Scientist: The target is a DUF5619 domain-containing protein from Archaeoglobales: MEVEVKIKDYEIDFEKATSLANSIASNFGEAMLLSWCDYKRGVRNPDVECCGENSWEIYAKNRGGNLKIKINEDYAFMFRIQ

The starting antibody Fv has heavy (HC) and light (LC) chains, each numbered sequentially: VH: DVQLQESGPSLVKPSQTLSLTCSVTGDSITSDDWSWIRKFPGNRLEYMGYVFNDEDTHYNPSLKSRISITRDTSKNQYYLDLNSVTTEDTATYYCANDLLDYWGQGTLVTVSA VL: DIVLTQSPATLSVTPGNSVSLSCRASQSIYFNLHWYQQKSHESPRLLIKYTFLRNSGIPSRFRGRGRGTRFRLSINSVETEDFGMYFCQQDFQTSVTFGGGTKLEIK

The predicted pose of the binder on its target:
């Protein structure tokens, strides 16, 4: 499952993006954040190459990640929903 | 709920190998990374490493030459082997999942002649 | 290695008062800082993930903030069950380390 959020005329930062993503994920069940990418700064967790077939997303899918939340072109978050 | 339980010897002699087992219930060990952490006398915590599968392991560089973390999916268990122990390896050993939000109760291992 | 320095080493507080615990990283770790509580003879308990996300079941009196190299855990109106050790932990990039801990004790 994938949810895409577009926010117009507002520059969302990582803290707010993470909080928003967690709030959205919680509406689907018990949400556990597994991995994420900050495309604006090139920072990711776990620390692997960002973009394309990137290992941070594969990392989460191998561990039961079943929800991806994208916020603009800036942030993406992988959750396990139970 | 996920539950983790450490088992193994409470006393190991210097130069021997410390071997511990973590038994996992409530989830398959194939769905997560599984970690070992130890707490020294004086309350210092040290992350030792994790195993995800046979080819995806990570070890603390300070332990790299002495540590092995493995798993047995048929028993739903994972293991710590720490070679060539000294009295400085005396600690409480914890197993935990990757996110470190599920921990075993810990097992004290004393290294003494 | 990324070193986490926690201060103070010991913090004495009367129940009902508020406290703030500090964790400083030797280099930027972005938001990759987590907080744990450990009481005597218990396993560590995860309180806060990624600087500010409370773990499931953690009371709202626990709040985290920070970024980069400076992080704080606040406990509003300390309760008697809050006394114990508090550790910060980072997992930025390929490194996992813990801070030396802060002991929260009754004044």
């Amino acid at each position: 499952m994938e949810v895409e959020v577009k926010i117009k005329d507002y520059e969302i930062d990582f803290e707010k993006a993470t909080s928003l993503a967690n709030s959205i994920a919680s509406n689907f069940g018990e949400a556990m954040l597994l991995s994420w990418c900050d495309y604006k700064r090139g920072v990711r967790n776990p620390d692997v190459e960002c973009c394309g077939e990137n290992s941070w997303e594969i990392y989460a899918k191998n561990r039961g990640g079943n929800l991806k939340i994208k916020i603009n072109e800036d942030y993406a978050f992988m959750f396990r929903i139970q | 709920d996920v539950q983790l339980q450490e088992s193994g010897p409470s006393l190991v002699k210097p130069s021997q190998t410390l071997s511990l087992t973590c038994s996992v219930t409530g989830d398959s060990i194939t769905s997560d990374d599984w970690s070992w952490i130890r707490k020294f006398p004086g309350n210092r915590l040290e992350y030792m490493g994790y195993v995800f599968n046979d080819e995806d392991t990570h070890y603390n560089p300070s332990l790299k030459s002495r540590i092995s973390i493995t798993r047995d999916t048929s028993k739903n268990q994972y293991y710590l082997d720490l070679n060539s122990v000294t009295t400085e390896d005396t600690a409480t050993y914890y197993c935990a999942n990757d996110l470190l939000d599920y921990w075993g109760q810990g097992t004290l291992v004393t290294v003494s002649a | 290695d990324i070193v986490l320095t926690q201060s103070p080493a010991t913090l004495s507080v009367t129940p009902g008062n508020s406290v703030s615990l500090s964790c400083r990283a030797s280099q930027s770790i972005y938001f990759n800082l987590h907080w744990y509580q450990q009481k005597s003879h218990e396993s560590p308990r995860l309180l806060i993930k990624y600087t500010f996300l409370r773990n499931s079941g953690i009371p709202s009196r626990f709040r985290g903030r920070g970024r980069g190299t400076r992080f704080r855990l606040s406990i509003n109106s300390v309760e008697t069950e809050d006394f114990g050790m508090y550790f910060c932990q980072q997992d930025f990039q390929t490194s996992v380390t813990f801070g030396g801990g802060t002991k929260l004790e009754i004044k």

All structures and outcomes here are computed, not measured, and real binding may differ.

How is binding affected by aspartate in place of HC Ser31, asparagine in place of both HC Asp98 and HC Asp101, and arginine in place of LC Tyr50?

Colleague: Negatively, by prediction, so the starting design remains our reference. There, LC Tyr50 rests against target Leu33 and Trp36 and hydrogen-bonds to Asn45, while HC Asp98 bonds to target Tyr59. Arginine may suit that hydrophobic patch poorly, but the mutant cannot be placed reliably.

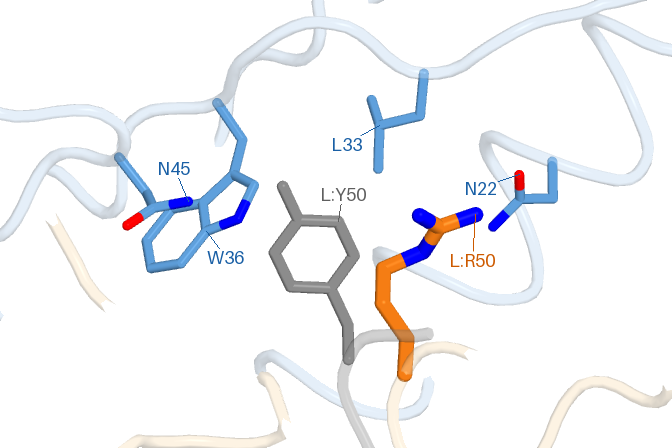
Arginine (orange) in place of LC Tyr50 (gray), with target Asn22, Leu33, Trp36 and Asn45 in blue. Each close-up shows one of several predicted models, with close polar atoms joined by dashes; a bond that most other predictions lack is treated as absent in the text.

Scientist: Should we expect worse binding with asparagine in place of HC Asp33 and, on LC, tryptophan in place of Tyr30, leucine in place of Phe31 and proline in place of Asp91?

Colleague: Yes, far worse than the reference, with no dependable bound structure. Neutralizing HC Asp33 would remove its salt bridge to target Arg63, and tryptophan lacks the hydroxyl LC Tyr30 offers target Asp38. Neither swap can be singled out.

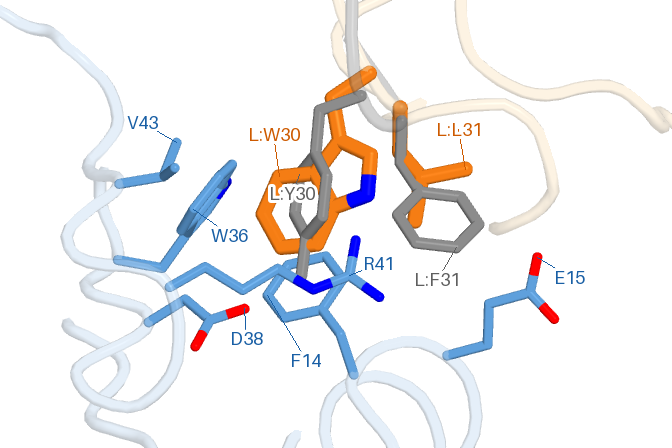
Tryptophan and leucine in place of LC Tyr30 and Phe31, near target Phe14, Trp36 and Asp38.

Scientist: With serine in place of HC Leu99 and glycine in place of LC Tyr30, does it bind less or more avidly?

Colleague: Much less avidly, the predictions say. Its placement is uncertain, but both swaps probably sacrifice packing: HC Leu99 covers target Met32, and LC Tyr30 lies against target Phe14, Trp36, Arg41 and Val43.

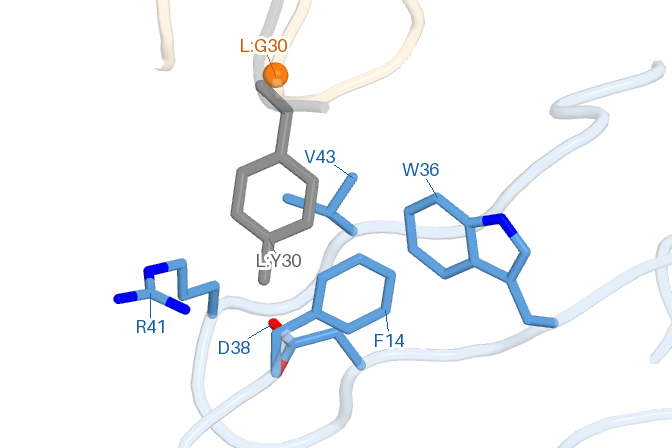
Glycine in place of LC Tyr30, near target Phe14, Trp36, Asp38, Arg41 and Val43.

Scientist: Does glutamate in place of HC Asp33, with tyrosine in place of LC Leu53, strengthen the hold?

Colleague: No, predicted binding weakens. In the reference, HC Asp33 engages target Tyr59 and Arg63, and LC Leu53 meets target Thr18. Larger side chains might crowd these sites, though there is no trustworthy structure to check.

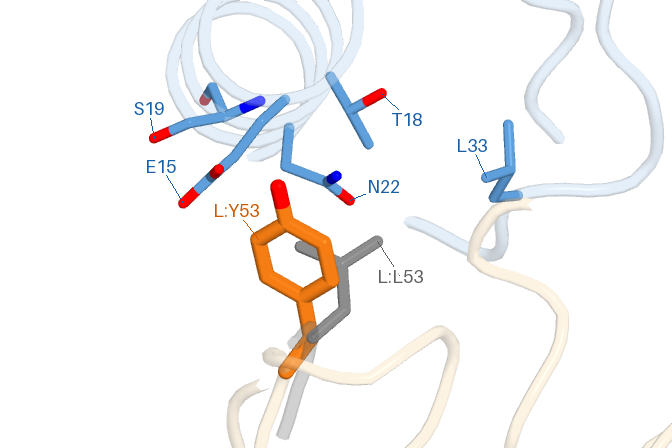
Tyrosine in place of LC Leu53, near target Thr18, Asn22 and Leu33.

Scientist: How does binding respond to glutamine in place of HC Leu99 and asparagine in place of HC Asp101?

Colleague: Positively, in the model, making this the new reference. Both sit in the third HC binding loop. Glutamine preserves the packing against target Met32, while asparagine gives up a marginal touch there. The contacts don't explain the gain.

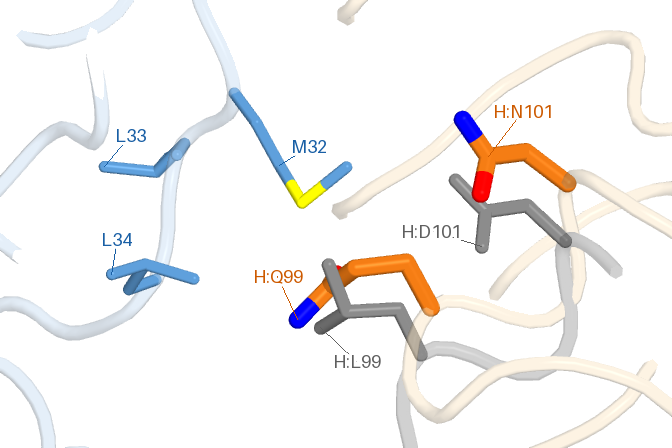
Glutamine and asparagine in place of HC Leu99 and Asp101, near target Met32, Leu33 and Leu34.

Scientist: Should binding worsen with arginine in place of LC Asn32 and, on HC, histidine in place of Ser31, glutamate in place of Asp98 and arginine in place of Gln99?

Colleague: Yes, it is predicted to be far worse, and no clear arrangement emerges. LC Asn32 hydrogen-bonds to target Asn45 in the reference, and HC Gln99 sits against target Met32. Long, charged arginines may fit badly there, but four swaps obscure the cause.

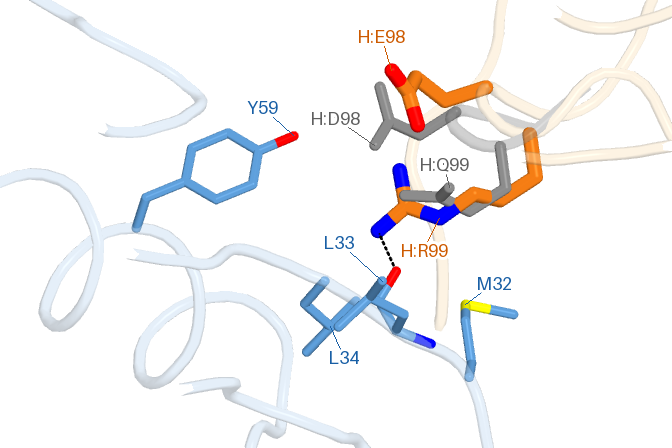
Arginine and glutamate in place of HC Gln99 and Asp98, near target Met32, Leu34 and Tyr59.

Scientist: Is binding less or more avid with serine in place of both HC Asp27 and HC Asp56, glutamate in place of LC Tyr30 and isoleucine in place of LC Tyr50?

Colleague: Less avid, as modelled, and the antibody shifts. HC position 56 loses its salt bridge to target Arg63, and LC Glu30 only grazes target Val43. LC Ile50 keeps hydrophobic contact but loses the hydrogen bond to target Asn45. New HC contacts with target Met32 and Leu34 apparently fail to compensate.

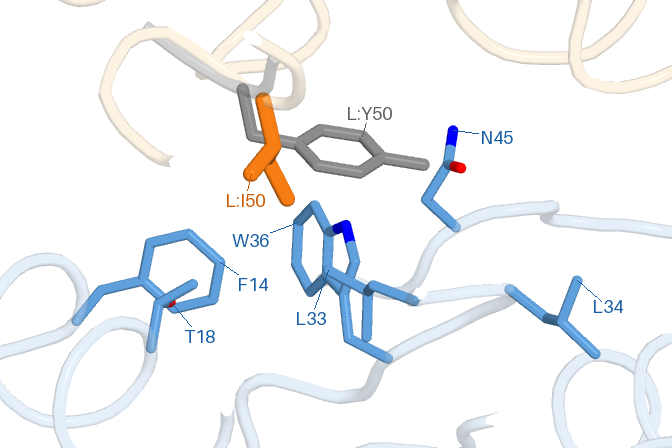
Isoleucine in place of LC Tyr50, near target Phe14, Leu33, Trp36 and Asn45.

Scientist: Do glycine in place of HC Asp33 and glutamate in place of HC Asp98 tighten the grip?

Colleague: Yes, predicted binding strengthens greatly, and this becomes the reference. HC position 33 gives up its salt bridge to target Arg63, and the longer HC Glu98 forms one instead, while packing against and still bonding to target Tyr59. HC Gln99 now bonds to that tyrosine too. Glutamate also appears in an earlier losing mutant that retains HC Asp33, so glycine may make room and relieve charge repulsion, though neither swap is isolated.

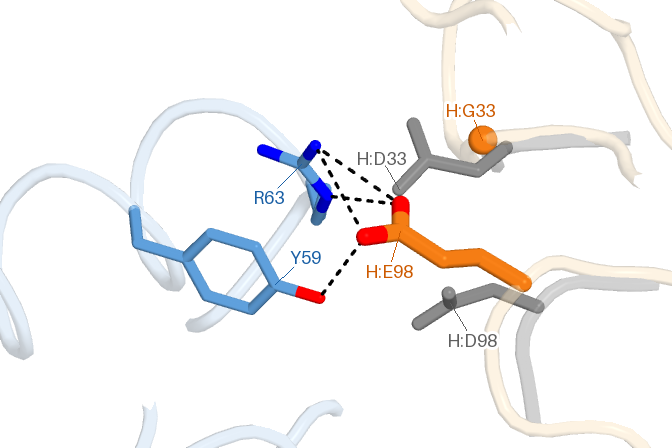
Glutamate and glycine in place of HC Asp98 and Asp33, near target Tyr59 and Arg63.

Scientist: What happens to binding with glutamate in place of HC Phe52, tryptophan in place of HC Glu98, tyrosine in place of LC Asn32 and arginine in place of LC Phe52?

Colleague: It is expected to suffer badly. The bound geometry is unresolved, but tryptophan cannot keep the salt bridge to target Arg63, and HC Phe52's ring against target Asn62 and Arg63 is gone. Tyrosine might also crowd target Asn45.

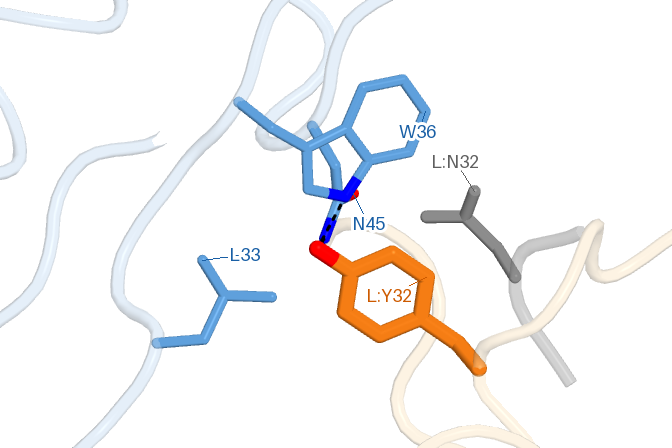
Tyrosine in place of LC Asn32, near target Leu33, Trp36 and Asn45.

Scientist: In deciding what to keep, should we expect worse binding from glutamate in place of HC Asp56 and histidine in place of LC Asn55?

Colleague: No, it is predicted to be about the same, so the reference stays. Either acid pairs with target Arg63, and histidine merely brushes target Met32. Gains and losses elsewhere may cancel.

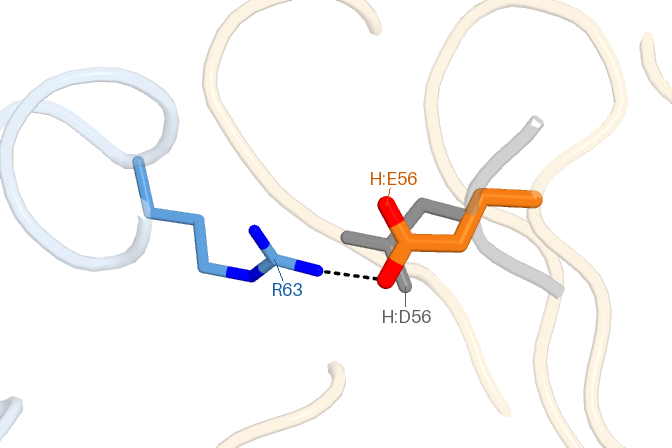
Glutamate in place of HC Asp56, near target Arg63.

Scientist: With aspartate in place of HC Glu98 and leucine in place of HC Gln99, does the mutant bind less or more avidly?

Colleague: Less avidly, by prediction. Aspartate still bonds to target Tyr59 and pairs with Arg63, but no longer packs against the tyrosine. Leucine touches target Met32 and Leu34 but cannot supply glutamine's hydrogen bond. Together, this suggests that fuller engagement of target Tyr59 matters.

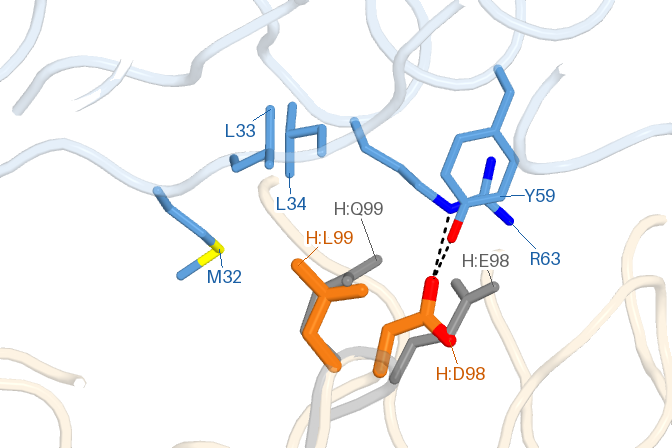
Leucine and aspartate in place of HC Gln99 and Glu98, near target Met32, Tyr59 and Arg63.

Scientist: Is the hold stronger with leucine in place of LC Phe31 and arginine in place of LC Asp91?

Colleague: No, computed binding gets much weaker. Leucine keeps contact with target Phe14 and adds Glu15, while arginine gains hydrogen bonds to target Asn45 and Tyr59. However, LC Tyr30 loses its bond to target Asp38, and LC Tyr50 leaves target Trp36. Accommodating arginine may cost more than its bonds repay.

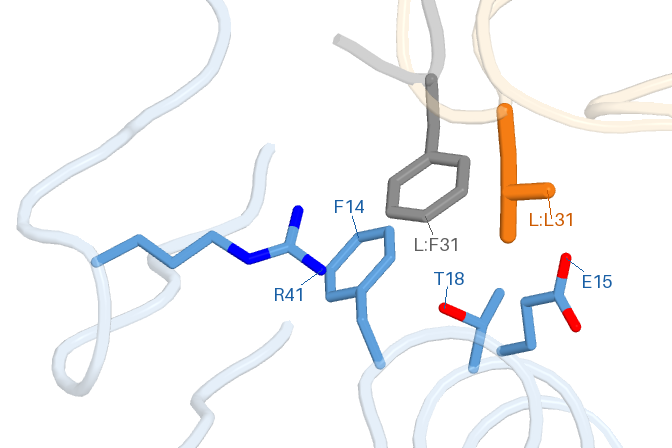
Leucine in place of LC Phe31, near target Phe14, Glu15, Thr18 and Arg41.

Scientist: How is binding affected by glutamate in place of HC Asp56 and, on LC, leucine in place of both Phe31 and Phe52, plus histidine in place of Asn55?

Colleague: Positively, in the predictions, and all four carry forward. LC Leu31 extends from target Phe14 to Glu15 and Thr18, while LC position 52 moves from target Glu15 to Ser19. LC Asn32 gains a hydrogen bond to target Trp36, though LC Tyr50 loses one to target Asn45. Since the glutamate and histidine swaps are neutral as a pair, the leucines probably contribute, perhaps by fitting this target helix better than two rings.

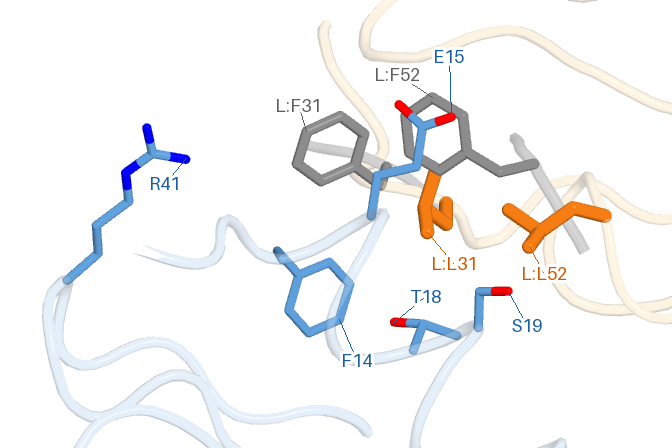
Leucines in place of LC Phe31 and Phe52, near target Phe14, Glu15, Thr18 and Ser19.

Scientist: Should a mutant with asparagine in place of LC Tyr30 and valine in place of LC Leu53 bind worse?

Colleague: Yes, far worse than the reference, as modelled. Tyrosine's broad packing and bond to target Asp38 dwindle to a faint touch on Val43. Valine retains target Asn22 but loses Thr18 and Leu33. Both replacements seem too short.

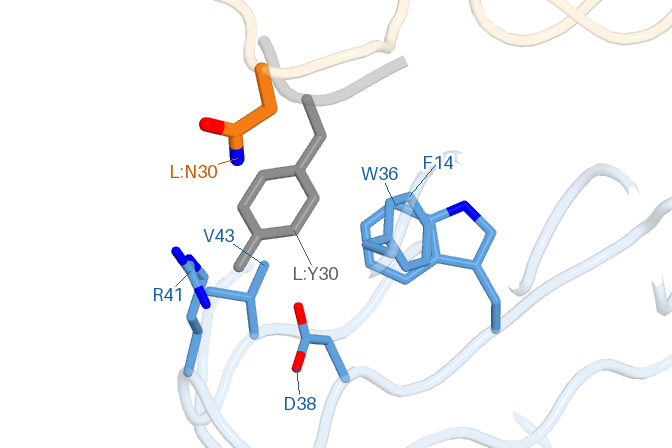
Asparagine in place of LC Tyr30, near target Phe14, Trp36, Asp38 and Val43.

Scientist: Is binding less or more avid with isoleucine in place of HC Asn101 and leucine in place of LC Phe92?

Colleague: Far less avid, by prediction. Isoleucine still meets target Met32, but leucine loses the ring's packing against target Trp36 and Val43, and LC Gln93 loses its backbone hydrogen bond with target Asn45. The missing ring is a plausible cause, though the swaps come together.

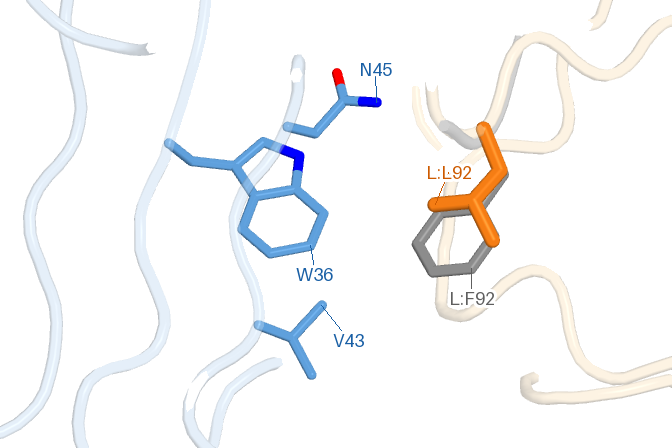
Leucine in place of LC Phe92, near target Trp36, Val43 and Asn45.

Scientist: Which design comes out best overall?

Colleague: The one carrying HC Gly33, Glu56, Glu98, Gln99 and Asn101 with LC Leu31, Leu52 and His55. It is predicted to bind far better than the start: VH: DVQLQESGPSLVKPSQTLSLTCSVTGDSITSDGWSWIRKFPGNRLEYMGYVFNDEETHYNPSLKSRISITRDTSKNQYYLDLNSVTTEDTATYYCANEQLNYWGQGTLVTVSA VL: DIVLTQSPATLSVTPGNSVSLSCRASQSIYLNLHWYQQKSHESPRLLIKYTLLRHSGIPSRFRGRGRGTRFRLSINSVETEDFGMYFCQQDFQTSVTFGGGTKLEIK

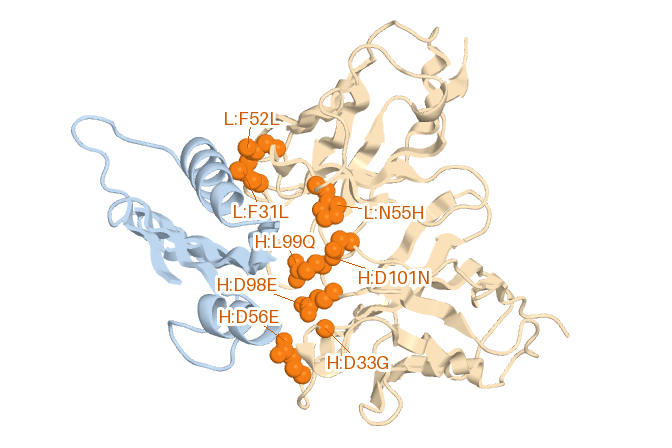
The final complex, target pale blue and binder pale orange, with side chains changed from the start as orange spheres.

Scientist: What does this target want from a binder?

Colleague: The predictions favor acids at HC 56 and 98 and a ring at HC 52 around target Arg63. They prefer HC Glu98 and Gln99 against target Tyr59, accompanied by glycine at HC 33. On LC, they favor aromatic Tyr30 and Phe92 over target Trp36 and Val43, LC Tyr50 against target Leu33, and leucines at LC 31, 52 and 53 along the target helix.

They disfavor mutants that shrink LC Tyr30 or Phe92, or put arginine at LC 32, 50, 52 or 91 or HC 99. Those lessons come from combined swaps, so each single position remains an inference.